User: The target is the Rhs element Vgr protein from Cytophagales, possibly just one domain of it.

Target sequence: MEVGPGSTLILSEQAKKKPALYIGPGAQLVVKKGGTLELQPHTKVTIAGQLIVEEGAHFDRSPLAEVQQLGTDKLRAK

Starting nanobody binder, numbered sequentially: QVQLVESGGGSVQAGGSLRLSCAASGSIYIIENMGWYRQAPGKQRELVAAIDSSLRTGYADFVKGRFTISRDNAKNTVYLQMNSLKPEDTAVYYCKAEEYPGRGVLRILSYWGQGTQVTVSS

Co-folded model of the target and the binder:
Amino acid sequence: MEVGPGSTLILSEQAKKKPALYIGPGAQLVVKKGGTLELQPHTKVTIAGQLIVEEGAHFDRSPLAEVQQLGTDKLRAK
Amino acid sequence: QVQLVESGGGSVQAGGSLRLSCAASGSIYIIENMGWYRQAPGKQRELVAAIDSSLRTGYADFVKGRFTISRDNAKNTVYLQMNSLKPEDTAVYYCKAEEYPGRGVLRILSYWGQGTQVTVSS
Repeated sequence: MEVGPGSTLILSEQAKKKPALYIGPGAQLVVKKGGTLELQPHTKVTIAGQLIVEEGAHFDRSPLAEVQQLGTDKLRAK
Repeated sequence: QVQLVESGGGSVQAGGSLRLSCAASGSIYIIENMGWYRQAPGKQRELVAAIDSSLRTGYADFVKGRFTISRDNAKNTVYLQMNSLKPEDTAVYYCKAEEYPGRGVLRILSYWGQGTQVTVSS
């Protein structure tokens, strides 16, 4: 799946805290040069595959958006 | 590795104020998003406020203008000014930071602080 030049994909909060986007294992979303992925407040995105943001592409994430990238969270030791 | 150290917690009377600080150290990439979460006994951890590297802010609905998040990018430090505190604000407050180490393939490394206790008495 790709977000091409001049295109904007806007994701927003879903009911019952469901992710607006799930990128499964082995799957990818590519935001190409000139494309934009926008996450509105309280948007949840879960990434088990890859999200690729090429040079010149835009990832515009609200500070209240939740991006869960499986395998990258680090829990606080004690 | 990024280390987060919270400070500024304590006990206050209802209607009082506290200012929390969280300093991040050991970062070698841009810390894109910083925020505060809280957890009261028997409850799930919940987002309170967040701020990005461009200083855009967001707040949970229950904040209702009582708290203000701010950030010093040069120090990688986030602050939470908490005014008009209520007993229901009693919780452990955790700092979270997200670091973007890669180009092309998005990788977000998340780090949590140890927590600082805030207690609000009626």

Reply: Everything said here about structure and binding comes from computational prediction rather than measurement.

User: Is Tyr111Phe, in the binder's CDR3, likely to strengthen binding?

Reply: No, it is probably neutral. Tyr111 has no stable contact with the target, and phenylalanine only grazes target Lys74, so the hydroxyl seems to matter little. The starting sequence remains the working design.

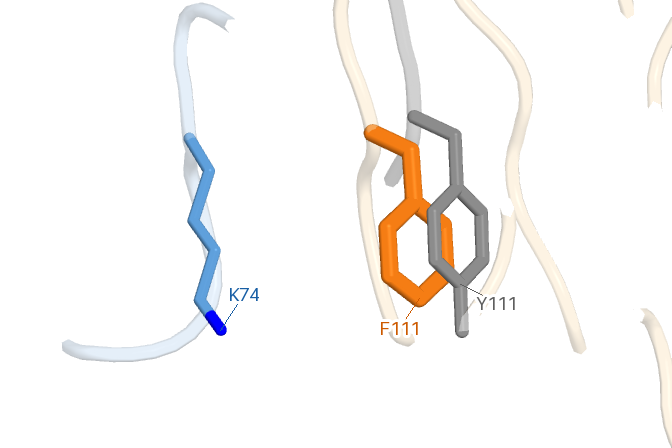
Tyr111Phe near target Lys74, with the old side chain in gray, the new one in orange and target residues in blue. Throughout, dashed lines are the polar contacts of just the one model drawn; only those that persist from model to model count as bonds in the text.

User: I'm worried Leu106Trp, also in CDR3, might wreck binding. Should I be?

Reply: No, it seems to leave binding alone. Leu106 rests on target Leu51 and Phe59 and forms a backbone hydrogen bond with Leu51. Tryptophan keeps these and also reaches target Ile47, Val53 and Val67. However, backbone hydrogen bonds from binder 106 to target Gln69 and binder Ile108 to target Thr72 disappear, perhaps offsetting the extra hydrophobic contact. Leucine stays.

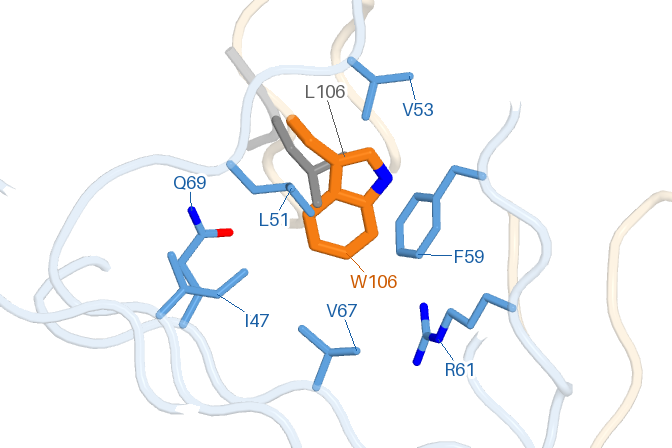
Leu106Trp among target Ile47, Leu51, Val53, Phe59 and Val67.

User: Does Gly58Pro, in CDR2, compromise recognition of the target?

Reply: Yes, predicted recognition suffers. Gly58 lightly touches target Pro63 and Leu64, while the mutant has no reliably placed binding pose. Proline restricts the backbone and removes its amide hydrogen, which may distort this part of the binder. The mutation is dropped.

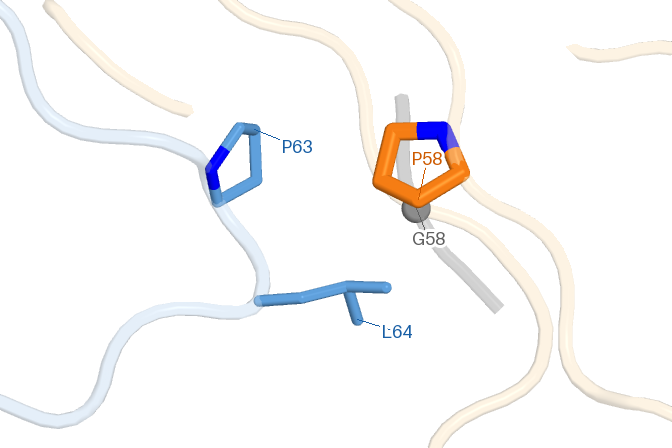
Gly58Pro beside target Pro63 and Leu64.

User: After Gly58Arg and Tyr111Lys together, does binding go down?

Reply: Yes, predicted binding falls sharply, and again no dependable pose emerges. Arginine may be too large where glycine sits by target Pro63 and Leu64, and lysine adds positive charge at a position that can approach target Lys74. Their effects cannot be separated, and neither is kept.

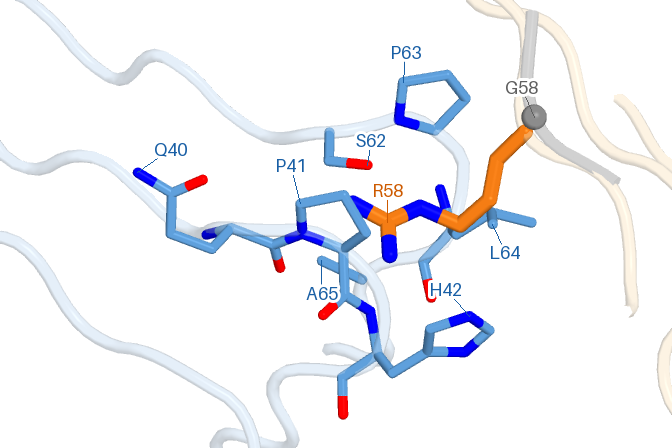
Gly58Arg, with the mutant laid onto the earlier design's pose, near target Ser62, Pro63, Leu64 and Ala65.

User: What would you expect from Ser110Tyr in CDR3?

Reply: Weaker binding, most likely. Ser110 skims target Thr72, Asp73 and Lys74. Tyrosine hydrogen-bonds to the backbone of target Val67, but binder Leu47 leaves target Leu64, and binder Ile108 loses its backbone bond to target Thr72. Fitting the ring in may disturb the surrounding interface, so serine stays.

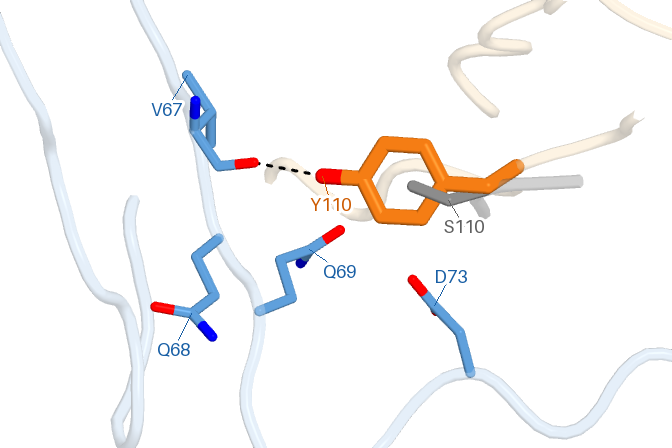
Ser110Tyr with target Val67, Gln68, Gln69 and Asp73.

User: Is Asp52Leu, in CDR2, likely to strengthen binding?

Reply: Yes, it likely does. Asp52 lies against target Pro63, and leucine contacts both Pro63 and Arg61. A nonpolar side chain plausibly suits the proline ring and arginine's hydrocarbon stem better than a carboxylate, which is costly to shield from water. Binder Asn33 also gains contact with target Arg61, and binder Leu106 with target Val53, although its backbone bond to target Gln69 goes. This mutant becomes the working design.

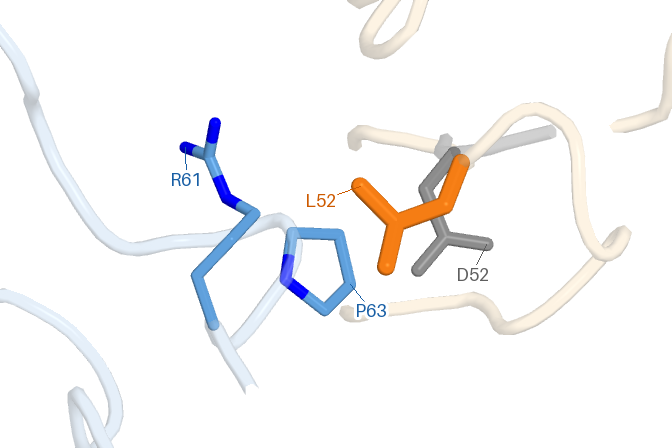
Asp52Leu beside target Arg61 and Pro63.

User: Should I worry that Gly104Leu, in CDR3, might wreck binding?

Reply: No, predicted binding is about the same. Gly104 forms a backbone hydrogen bond with target Val53, in a strand. Leucine preserves it and leans on target Glu54, while binder Leu106 loses contact with Val53. The exchange brings no apparent gain and is not kept.

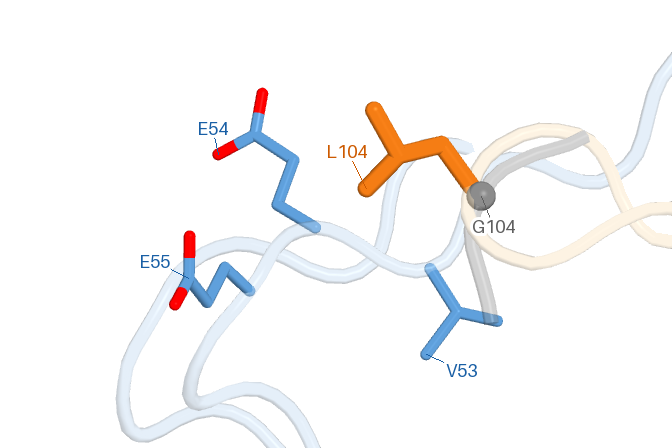
Gly104Leu with target Val53, Glu54 and Glu55.

User: Does combining Gly104Leu with Val105Tyr compromise recognition?

Reply: Yes, recognition is predicted to worsen. Binder Val105 rests on target Ile52; tyrosine covers both Ile52 and Gln50, and binder Arg107 meets target Gln69. But Leu104 now only brushes target Ile52 and Val53, without the backbone bond. Since Gly104Leu alone is neutral, the tyrosine, or the two bulky residues together, probably disturbs the pairing with the strand. Both are discarded.

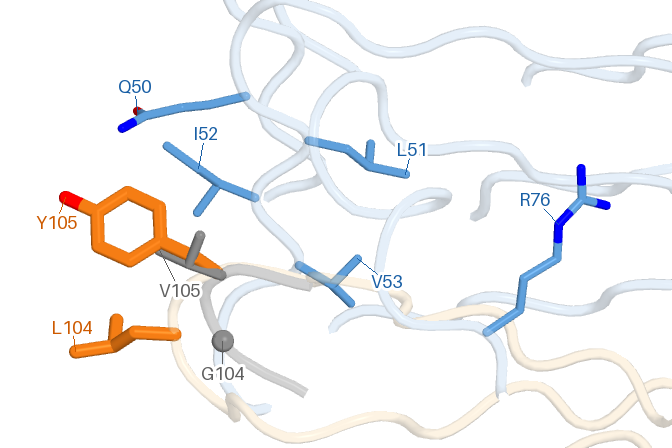
Gly104Leu and Val105Tyr along target Gln50, Leu51, Ile52 and Val53.

User: After Leu106Tyr, does binding go down?

Reply: No, it stays level in the predictions. Tyrosine retains leucine's backbone bond with target Leu51 and its packing against Leu51 and Phe59, but not Val53. The pose shifts, with binder Leu52 leaving target Arg61 and binder Tyr100 leaving target Phe59. As with tryptophan, this hydrophobic patch seems to accept a ring without rewarding it. The working design keeps leucine.

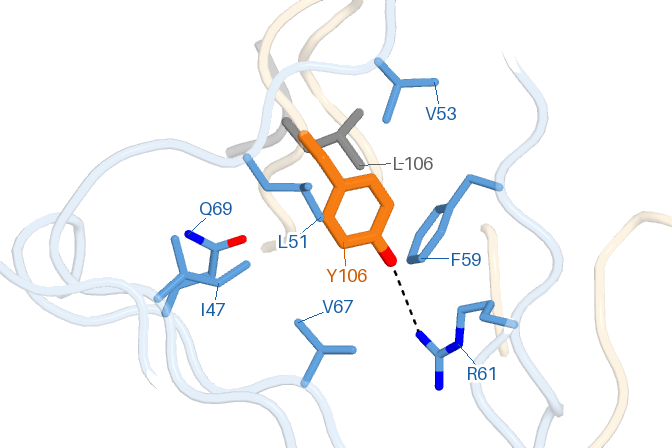
Leu106Tyr near target Leu51, Val53 and Phe59.

User: What would you expect if Gly104Thr were applied?

Reply: Stronger binding, probably. Threonine keeps glycine's backbone bond with target Val53. Binder Leu106 regains its backbone bond to target Gln69, though it loses contact with Val53, and binder Tyr100 comes off target Phe59. Threonine adds no contact of its own, so the benefit may be conformational: its beta-branched side chain favors an extended backbone more than glycine or leucine does, which would suit pairing with a strand. It joins Asp52Leu in the working design.

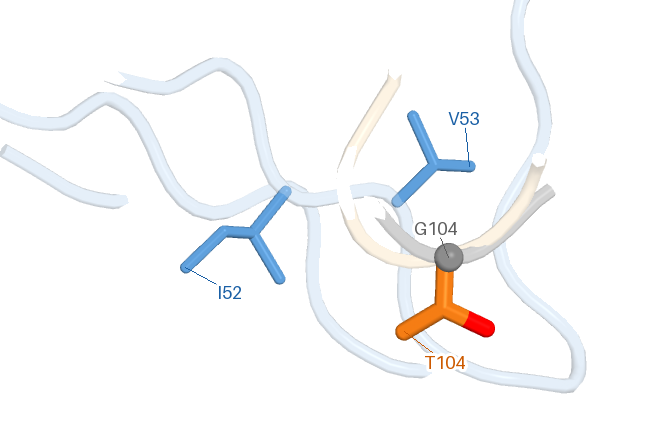
Gly104Thr beside target Ile52 and Val53.

User: Is Ala50Trp, in CDR2, likely to strengthen binding?

Reply: No, it probably weakens it. Ala50 sits against target Pro63. Tryptophan touches target Pro41 and Ser62 as well, but with the binder in a different pose, suggesting that the original arrangement has no room for it. Alanine stays.

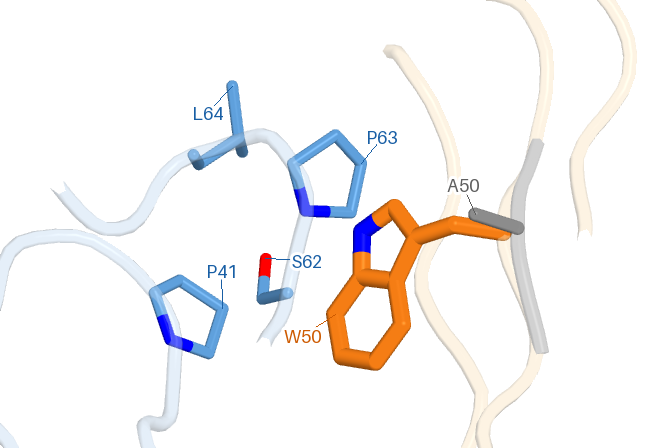
Ala50Trp, with the old binder laid onto the new pose, near target Pro41, Ser62, Pro63 and Leu64.

User: I'm worried Leu52Ile might wreck binding. Should I be?

Reply: Yes, to a degree: binding is predicted to worsen. Both Leu52 in the working design and isoleucine contact target Pro63, so the contacts do not explain the loss. Branching closer to the backbone may simply fit less well, implying that shape matters alongside hydrophobicity. Leucine is retained.

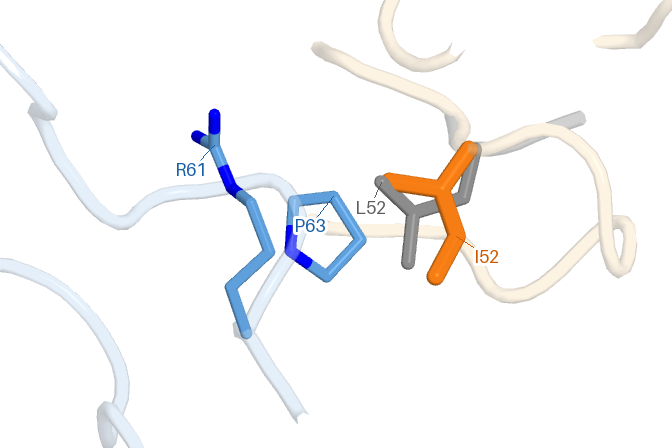
Leu52Ile beside target Arg61 and Pro63.

User: Do Asn33Leu in CDR1 and Tyr59Leu in CDR2 together compromise recognition?

Reply: No, predicted recognition improves. Asn33 contacts target Arg61 and hydrogen-bonds to the backbone of target Pro63. Leucine gives up that bond and packs against both residues, plausibly extending the nonpolar cover over this patch. Binder position 59 only grazes target Leu64, before and after. The visible change is at 33, but neither mutation is tested alone, so the credit belongs to the pair. Both enter the working design.

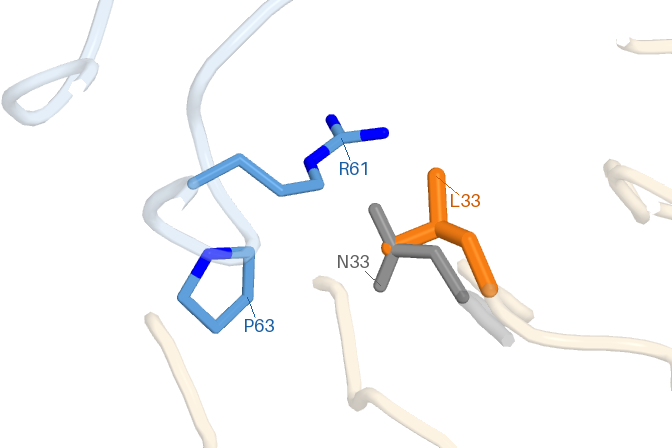
Asn33Leu beside target Arg61 and Pro63.

User: After Ala50Arg, does binding go down?

Reply: Yes, it is predicted to. Arginine keeps alanine's contact with target Pro63 and hydrogen-bonds to the backbone of target Pro63 and Ala65, but it brings a positive charge close to target Arg61. Binder Leu33 loses its hold on Arg61 and Pro63, and binder Gln44 its hydrogen bond to target Lys17. Given the tryptophan result, crowding is a likely cause, with repulsion possibly adding to it. Alanine stays again.

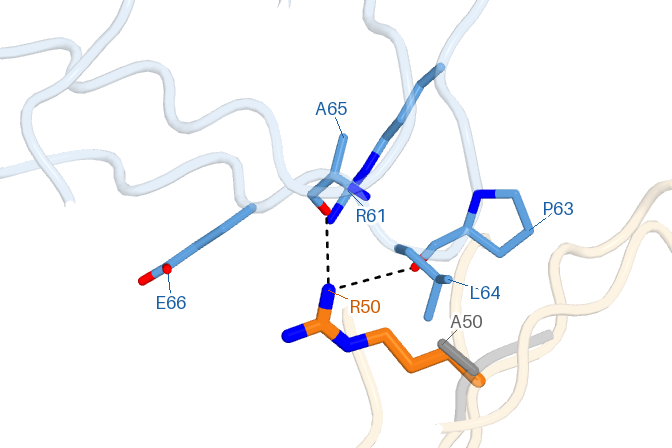
Ala50Arg among target Arg61, Pro63, Leu64, Ala65 and Glu66.

User: What would you expect from Pro101Gly with Ile108Pro, both in CDR3?

Reply: Much weaker binding, most likely. Position 101 has no lasting target contact either way, though glycine could loosen the loop. Ile108 rests on target Val67 and makes a backbone hydrogen bond to target Gln69. Proline contacts target Val67 and Ile47 but loses that bond, as does binder Leu106. Binder Leu52 also replaces Leu33 against target Arg61. An altered CDR3 backbone could explain the drop, but neither mutation can be singled out. Both are dropped.

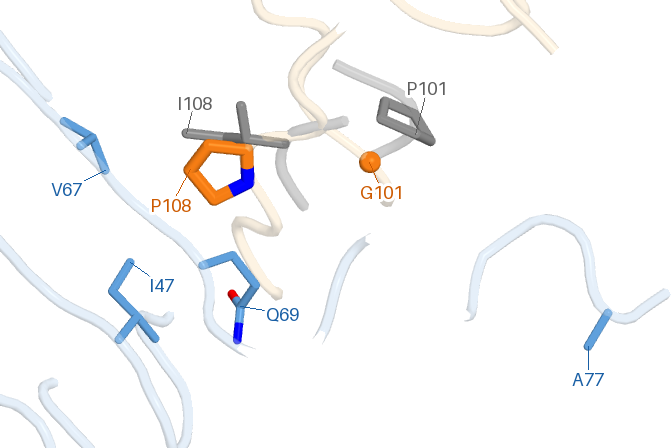
Pro101Gly and Ile108Pro, with target Ile47, Val67, Gln69 and Ala77.

User: Is Arg107Glu, in CDR3, likely to strengthen binding?

Reply: No, it is probably neutral. Arginine and glutamate each make only glancing contact with target Gln69, so charge here seems unimportant. The working design is unchanged.

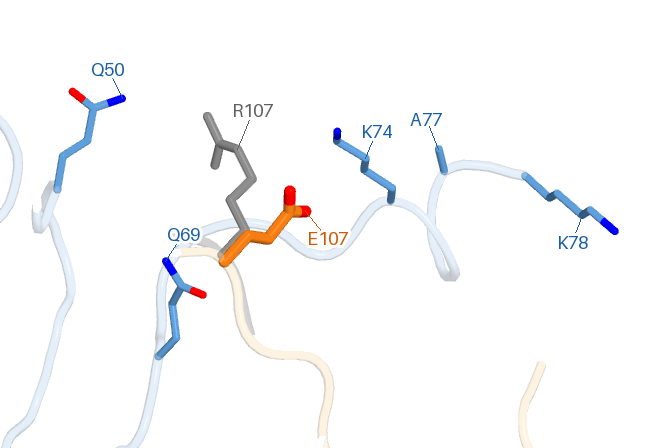
Arg107Glu with target Gln50, Gln69, Lys74 and Lys78.

User: Which design comes out best?

Reply: The one carrying Asn33Leu, Asp52Leu, Tyr59Leu and Gly104Thr. It is predicted to bind far better than the start, with a confidently modelled interface.

Final sequence: QVQLVESGGGSVQAGGSLRLSCAASGSIYIIELMGWYRQAPGKQRELVAAILSSLRTGLADFVKGRFTISRDNAKNTVYLQMNSLKPEDTAVYYCKAEEYPGRTVLRILSYWGQGTQVTVSS

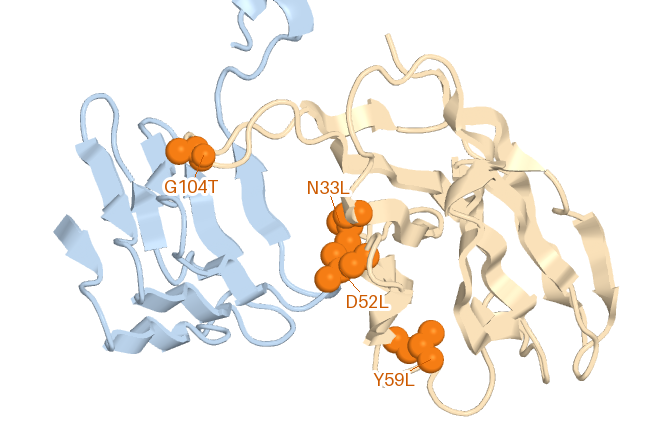
The final complex, with the target in pale blue, the binder in pale orange and side chains that differ from the start as orange spheres.

User: So what does this target want from a binder?

Reply: The predictions favor nonpolar cover over target Pro63, with leucine at binder 52 and a small alanine at 50. Leu33 fits this pattern, though its benefit is seen only together with Leu59. Around that patch, binder Arg56 and Glu98 form salt bridges with target Asp60 and Arg61, respectively, and binder Tyr100 hydrogen-bonds to Arg61. From the framework, Leu47 rests on target Leu64, while Tyr37 and Gln44 hydrogen-bond to target Glu66 and Lys17. These supporting positions are not varied, so their preferences are untested.

The predictions also favor a CDR3 held by its backbone: Thr104 bonded to target Val53, Leu106 to target Leu51, and both Leu106 and Ile108 to target Gln69. Threonine is the best residue tried at 104. Leucine suffices at 106 against target Leu51 and Phe59, with Val105 on target Gln50 and Ile108 on target Val67. Arg107Glu and Tyr111Phe make little predicted difference.

They disfavor large residues at binder 50, isoleucine at 52, proline at 58 and tyrosine at 110, along with the pairs Gly58Arg with Tyr111Lys, Gly104Leu with Val105Tyr, and Pro101Gly with Ile108Pro. Extra contacts tend not to improve predicted binding when they disturb the pose or the backbone pairing.